Scientist: How does a helical minibinder grip a site where aromatic side chains on strands lie beside loops carrying both kinds of charge? The target is a DUF3598 domain-containing protein from Cyanophyceae.

Target sequence: MSEIANYQVFPKHVGHWEGTVRFLDAQLQETKHYKINQEFAAVAGKWVITNTYGFADGTSLTHSFDVIPTGKGQVEVHSTEARFSETRMKAGEYGEDTVIFQVINSTTGHIQESETITLIQENSAALPQKRVRTAQLFQPDGVFKGLLVIEERRIS

Starting binder: SETIVEKLLKALGVLAKLVSPKAAKEIKKIYRQGKKAKELFGDDDGTIKDIIQALRKFAKKYPQDKDKARDAVLGQLNEEEKKHVADLAKKI

Predicted complex (target, then binder):
């Protein structure tokens, strides 16, 4: 099992993030937007991501993911949520500021989501305070579904 | 025509009326989570899987209501839809 201290980008994501998710449909029209909170924690040789989506009625939906080092700047991502049961999720570091994350349908081999996650260093602060995530989404059969544009700020 | 997700949500509504108030509170939570997941992600098969998983957890916590939950779900689905849901359940 790879030691998380040897990674260059994933450690910089550790903390709590708040932001907005915009979904653009296949015609690139924004048809949904919602708020997201993310906790990114280092835990016993891995990271754990907890995404919380907040709704106007005060309720929320939460998904949790284990981010497990596999070496060479790569990770596997696992979830026990049933909606991910036919997926393989992985990510890798690129340069000093970028992670590319992919969700692959295990049955069809098609990419369901390809996400580029870039930390934004605006000043000489020790940790980046902003990040941008952009994703292409596909149906299980590979037909283009739309885009996500996610803008987040570190709150701790 | 109704989607399978809409039929499952209807089944949850039926089930909530057949169980104790404490169990009904859990079913209403599954209903809200399923409805929001459908709205948020738009992935019907993923939402079906989420509802099935939540109902399996419900049946473990309230085993006396297991058959009621199964019958409520099956009562909303035609034979083709039952096969589709069963196929998804095997993949969880």
């Amino acid at each position: 099992m790879s030691e998380i201290a040897n990674y260059q980008v994933f450690p910089k994501h550790v903390g709590h993030w708040e932001g907005t998710v915009r979904f653009l449909d296949a015609q690139l029209q924004e048809t949904k937007h919602y708020k997201i909170n993310q906790e990114f924690a280092a835990v016993a040789g891995k990271w754990v991501i907890t995404n919380t989506y907040g709704f106007a009625d005060g309720t929320s939906l939460t998904h949790s993911f284990d981010v497990i080092p596999t070496g060479k700047g790569q990770v596997e991502v696992h979830s026990t949520e049933a909606r991910f049961s036919e997926t393989r999720m992985k990510a890798g570091e690129y340069g000093e500021d970028t992670v590319i994350f992919q969700v692959i349908n295990s049955t069809t081999g098609h990419i369901q989501e390809s996400e580029t996650i870039t930390l934004i260093q605006e000043n000489s602060a020790a940790l980046p305070q902003k990040r941008v995530r952009t994703a292409q989404l596909f149906q299980p059969d590979g037909v283009f579904k739309g885009l996500l544009v996610i803008e987040e700020r570190r709150i701790s | 025509s109704e989607t399978i997700v809409e039929k499952l949500l209807k089944a949850l509504g039926v089930l909530a009326k057949l169980v104790s108030p404490k169990a009904a509170k859990e079913i209403k939570k599954i209903y809200r989570q399923g409805k929001k997941a459908k709205e948020l992600f738009g992935d019907d098969d993923g939402t079906i899987k989420d509802i099935i998983q939540a109902l399996r957890k419900f049946a473990k916590k309230y085993p006396q209501d297991k058959d009621k939950a199964r019958d409520a779900v099956l009562g909303q689905l035609n034979e083709e839809e039952k096969k589709h849901v069963a196929d998804l359940a095997k993949k969880i």

Colleague: It has to bury nonpolar surface while finding partners for the charges. The structures and binding changes we discuss are computed, not measured. Each mutant modifies the binder and is compared with the best design so far.

Scientist: What about G34→A, in helix 2, where the glycine has no steady target contact?

Colleague: Computed binding is essentially unchanged, so the starting design stays. Alanine makes no lasting contact either.

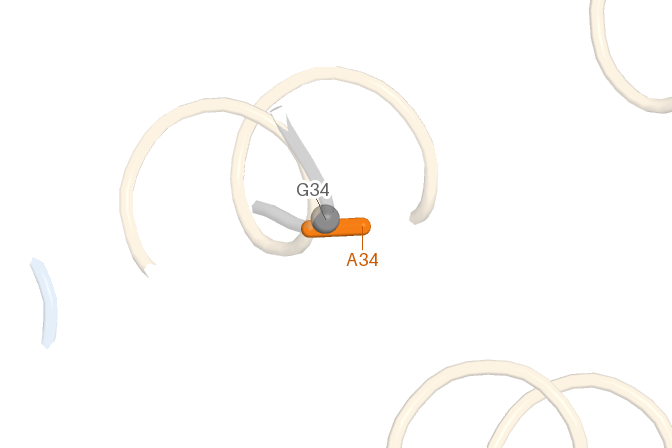
G34→A, with no target residue near enough to draw; close-ups show old side chains in gray, new ones in orange and target residues in blue. In every panel, a dashed line is a polar contact in that particular model; some don't hold up in repeat predictions, and the text doesn't count them.

Scientist: And E39→G/D43→E/K49→R? E39 makes a backbone hydrogen bond to target K32, loop residue D43 pairs with target R83, and K49 in helix 3 contacts target A82, R83, S85 and E86.

Colleague: That scores below the start and is dropped. The K32 bond, D43's salt bridge and the S85 hydrogen bond disappear. Binder D44 picks up salt bridges, apparently without compensating.

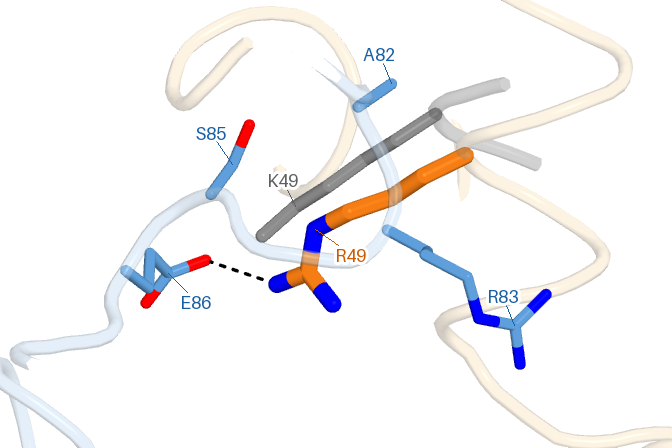
K49→R beside target A82, R83, S85 and E86.

Scientist: Take E39→D/D50→E. In helix 3, D50 pairs with target R83 but lies near the like-charged target E81.

Colleague: Computed binding goes up, making this the best design so far. D39 keeps the backbone bond. The longer E50 retains R83, hydrogen-bonds to target H63 and escapes E81, which may ease repulsion.

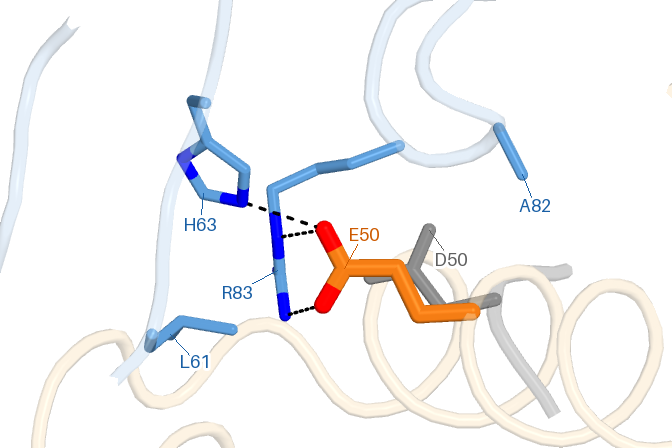
D50→E with target L61, H63, A82 and R83.

Scientist: What does R32→Y/E50→R do? Binder R32, in helix 2, rests against target T59, while E50 holds target H63 and R83.

Colleague: The modelled interaction gets weaker, so neither is kept. Y32 loses T59, and R50 trades those partners for target L61 and E81. A positive charge probably suits R83's neighborhood poorly, though either mutation could contribute.

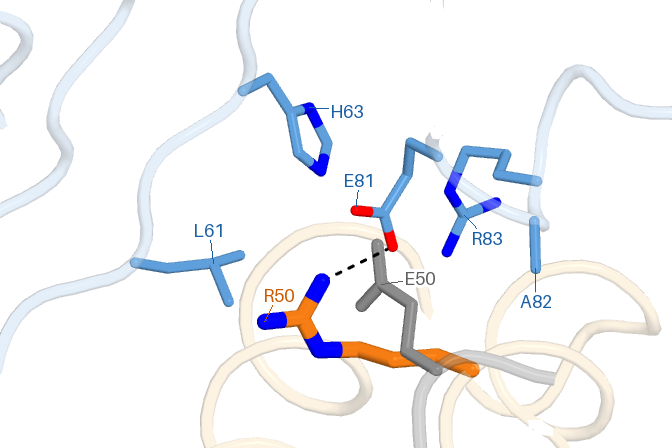
E50→R among target L61, H63, E81, A82 and R83.

Scientist: Consider R32→K/F41→L/K49→R. Besides the contacts at 32 and 49, this involves F41 in helix 2, nestled against target Y53, L61, H63 and R83.

Colleague: It scores far below the best design so far. L41 gains target Y34 but loses H63 and R83, K32 of the binder only grazes target T59, and R49 lacks the bond to target S85. These losses may add up.

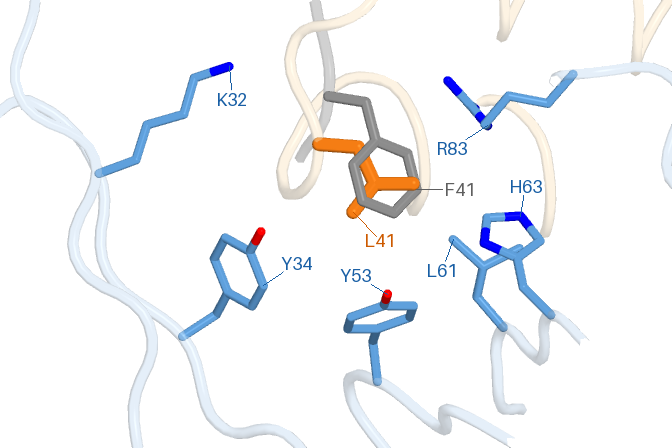
F41→L with target Y34, Y53, L61, H63 and R83.

Scientist: And D39→E alone, where the backbone bonds to target K32?

Colleague: Computed binding hardly moves, and D39 stays. Either acid supplies that backbone bond, suggesting the earlier gain came mainly from D50→E.

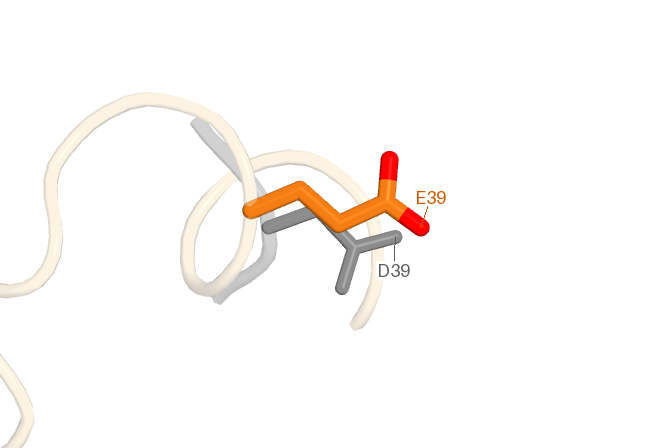
D39→E, with no target residue close enough to draw.

Scientist: How about F41→W/K49→M, replacing the ring against target Y53 and the lysine bonded to target S85 and E86?

Colleague: That is computed to be strongly unfavorable. Tryptophan keeps the ring's partners, but methionine cannot replace lysine's hydrogen bond or salt bridge. Binder Q33 also loses target S60. Lost polar contacts could explain it, as could the larger ring.

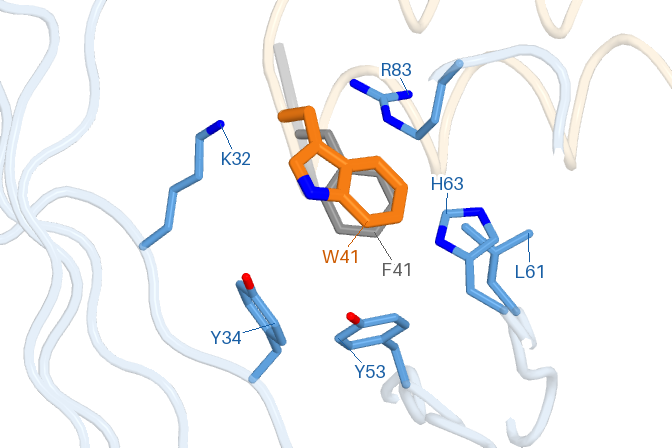
F41→W near target Y53, L61, H63 and R83.

Scientist: What about R32→S/E50→D/I92→Q? R32 touches target T59, E50 binds target H63 and R83, and the terminal I92 lies against target A82.

Colleague: Computed binding goes down sharply. D50 retains R83 without H63, serine misses T59, and glutamine only brushes A82 and target S85. Thinner packing at both edges may be responsible.

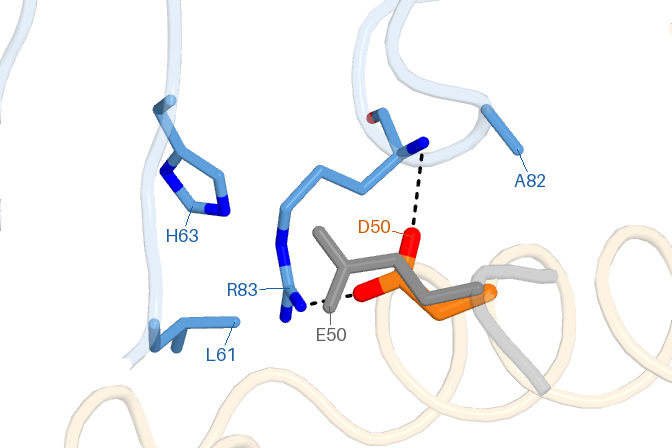
E50→D beside target L61, H63, A82 and R83.

Scientist: And K36→P/E50→S? K36 in helix 2 leans on target F55, and E50 pairs with target R83.

Colleague: The modelled interaction gets much weaker. Proline still touches F55, but serine forfeits the salt bridge, and binder F41 loses target Y53 and L61. Proline may also distort the helix.

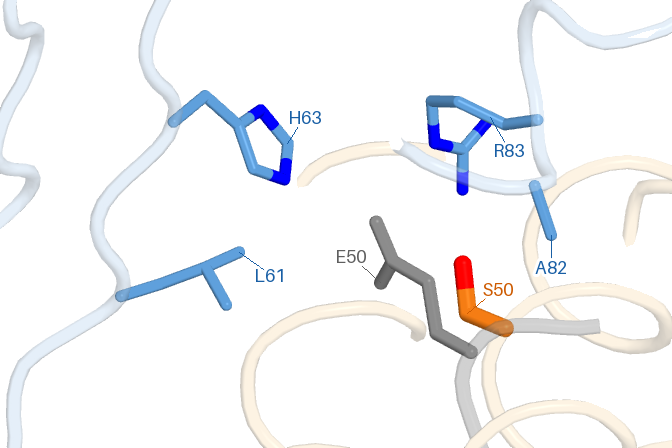
E50→S with target L61, H63, A82 and R83.

Scientist: Consider A37→G/I92→V. A37 in helix 2 grazes target L61 and R83, and I92 contacts target A82.

Colleague: This scores below the best design so far, although the contacts are similar and don't explain why. Glycine might loosen the helix, or valine bury less surface.

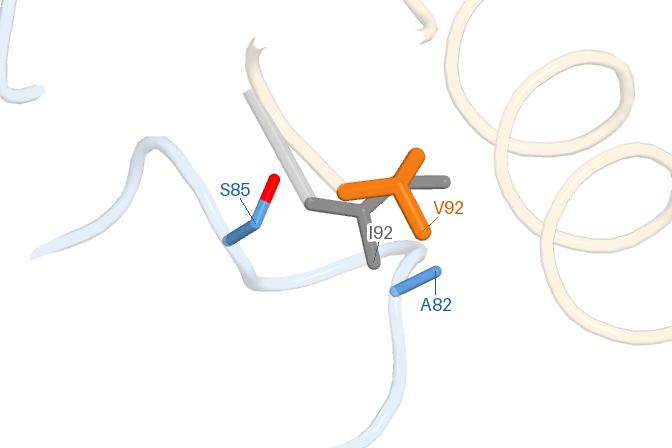
I92→V near target A82 and S85.

Scientist: What happens with G42→D, in the loop after helix 2, where glycine scarcely reaches target K32?

Colleague: It is computed to be favorable and is carried forward. D42 adds a backbone hydrogen bond to target K145, which may anchor the loop. An acid also plausibly suits the nearby lysines.

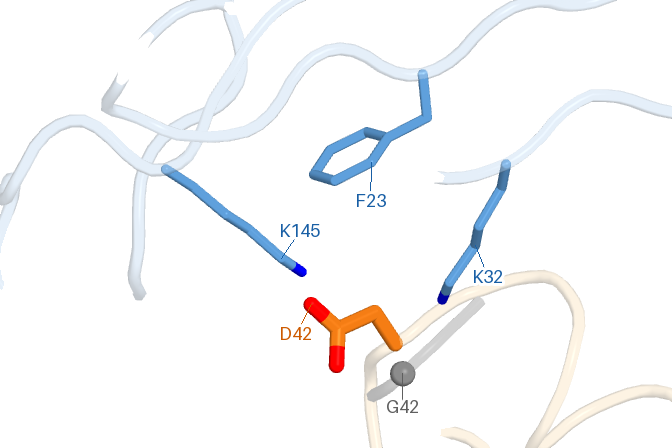
G42→D with target F23, K32 and K145.

Scientist: And F41→L by itself, at the ring touching target Y53, L61, H63 and R83?

Colleague: Computed binding goes down, so phenylalanine stays. Leucine keeps the other partners but loses H63, suggesting it fills this space less well.

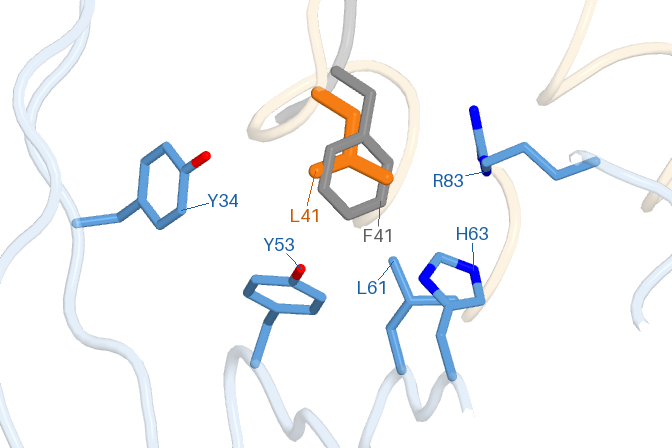
F41→L among target Y34, Y53, L61, H63 and R83.

Scientist: What about G34→A/G46→A/E50→D? G34 has no steady partner, G46 in helix 3 skims target R83, and E50 binds target H63 and R83.

Colleague: The modelled interaction gets stronger, and all three are kept. A46 packs against R83, while D50 keeps the salt bridge but loses H63 and sits near target E81 again. The new packing and alanine's preference for helices may outweigh that, though the credit can't be divided.

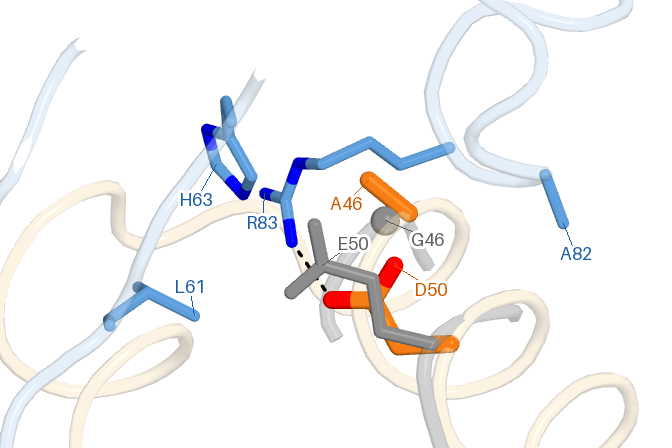
E50→D and G46→A beside target L61, H63, A82 and R83.

Scientist: Take K36→S/D50→E/I92→L. Their present partners are target F55, R83 and A82, respectively.

Colleague: That is computed to be very unfavorable. Those partners remain, but E50 doesn't regain target H63, and binder K49 packs less against target R83 and E86. The contacts hardly explain so large a fall.

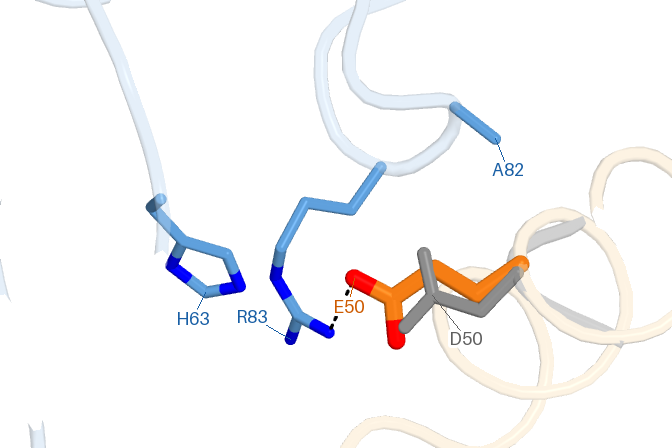
D50→E with target H63, A82 and R83.

Scientist: And F41→I/A46→Q? F41 touches target Y53, L61, H63 and K145, and A46 sits against target R83.

Colleague: It scores far below the best design so far, with a placement too uncertain to read contacts from. Losing the ring or crowding R83 are only possibilities.

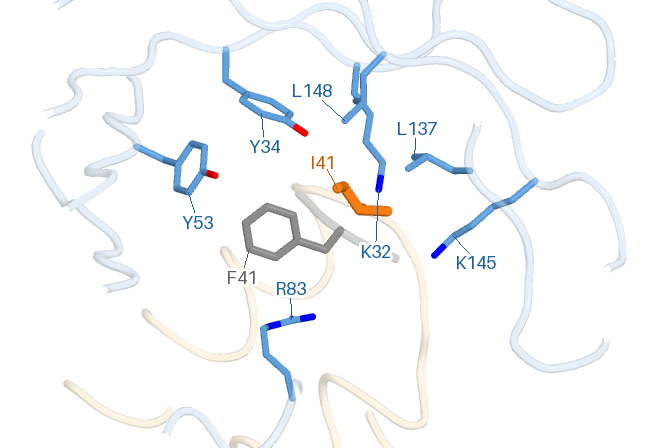
F41→I with target K32, Y34, Y53, R83 and K145.

Scientist: What about K91→R in helix 5, where lysine pairs with target E86 and its backbone bonds to target S85?

Colleague: Computed binding stays about level, so K91 remains. Arginine preserves both interactions, suggesting either positive side chain serves.

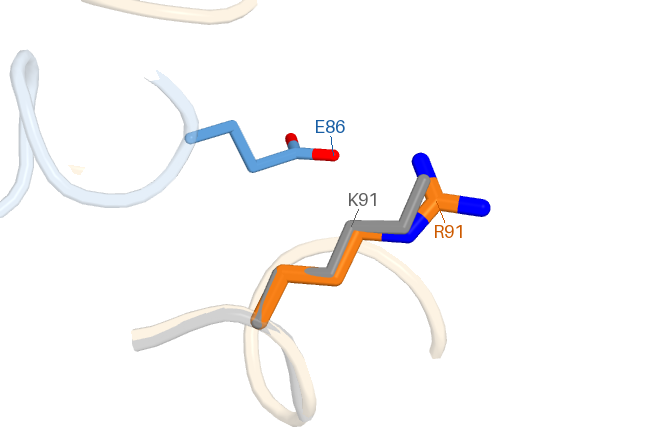
K91→R beside target E86.

Scientist: Which design comes out best overall?

Colleague: The one carrying G34→A/E39→D/G42→D/G46→A, with position 50 back at aspartate. It scores far above the start, with a confidently predicted interface.

Final binder: SETIVEKLLKALGVLAKLVSPKAAKEIKKIYRQAKKAKDLFDDDDATIKDIIQALRKFAKKYPQDKDKARDAVLGQLNEEEKKHVADLAKKI

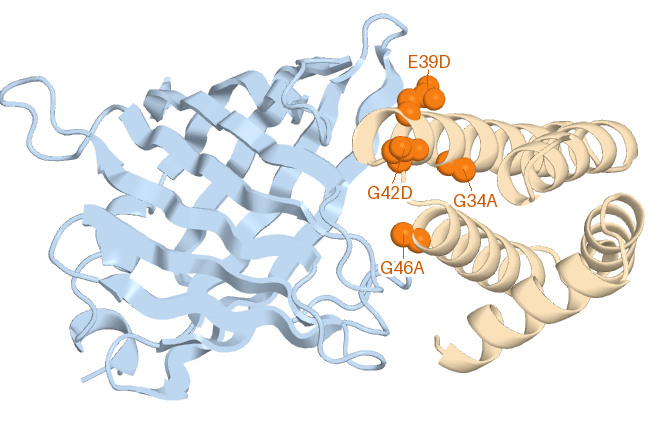
The final complex, with the target pale blue, the binder pale orange and side chains that differ from the start as orange spheres.

Scientist: So what does this target want from a binder?

Colleague: The predictions favor nonpolar packing on its strands, with binder F41 against target Y53, L61 and H63, and binder L40 against target Y34 and Y53. Binder D42 adds a backbone bond to target K145. At target R83, they favor a small alanine at binder position 46 and an acid at 50, whose best length seems to depend on its surroundings. Target S85 and E86 are served by binder K49 and a positive residue at 91.

The predictions argue against leucine at 41. More tentatively, since these mutations came in groups, they disfavor other replacements of F41, losing the acid at 50, proline at 36, and replacing binder R32, K49 or I92.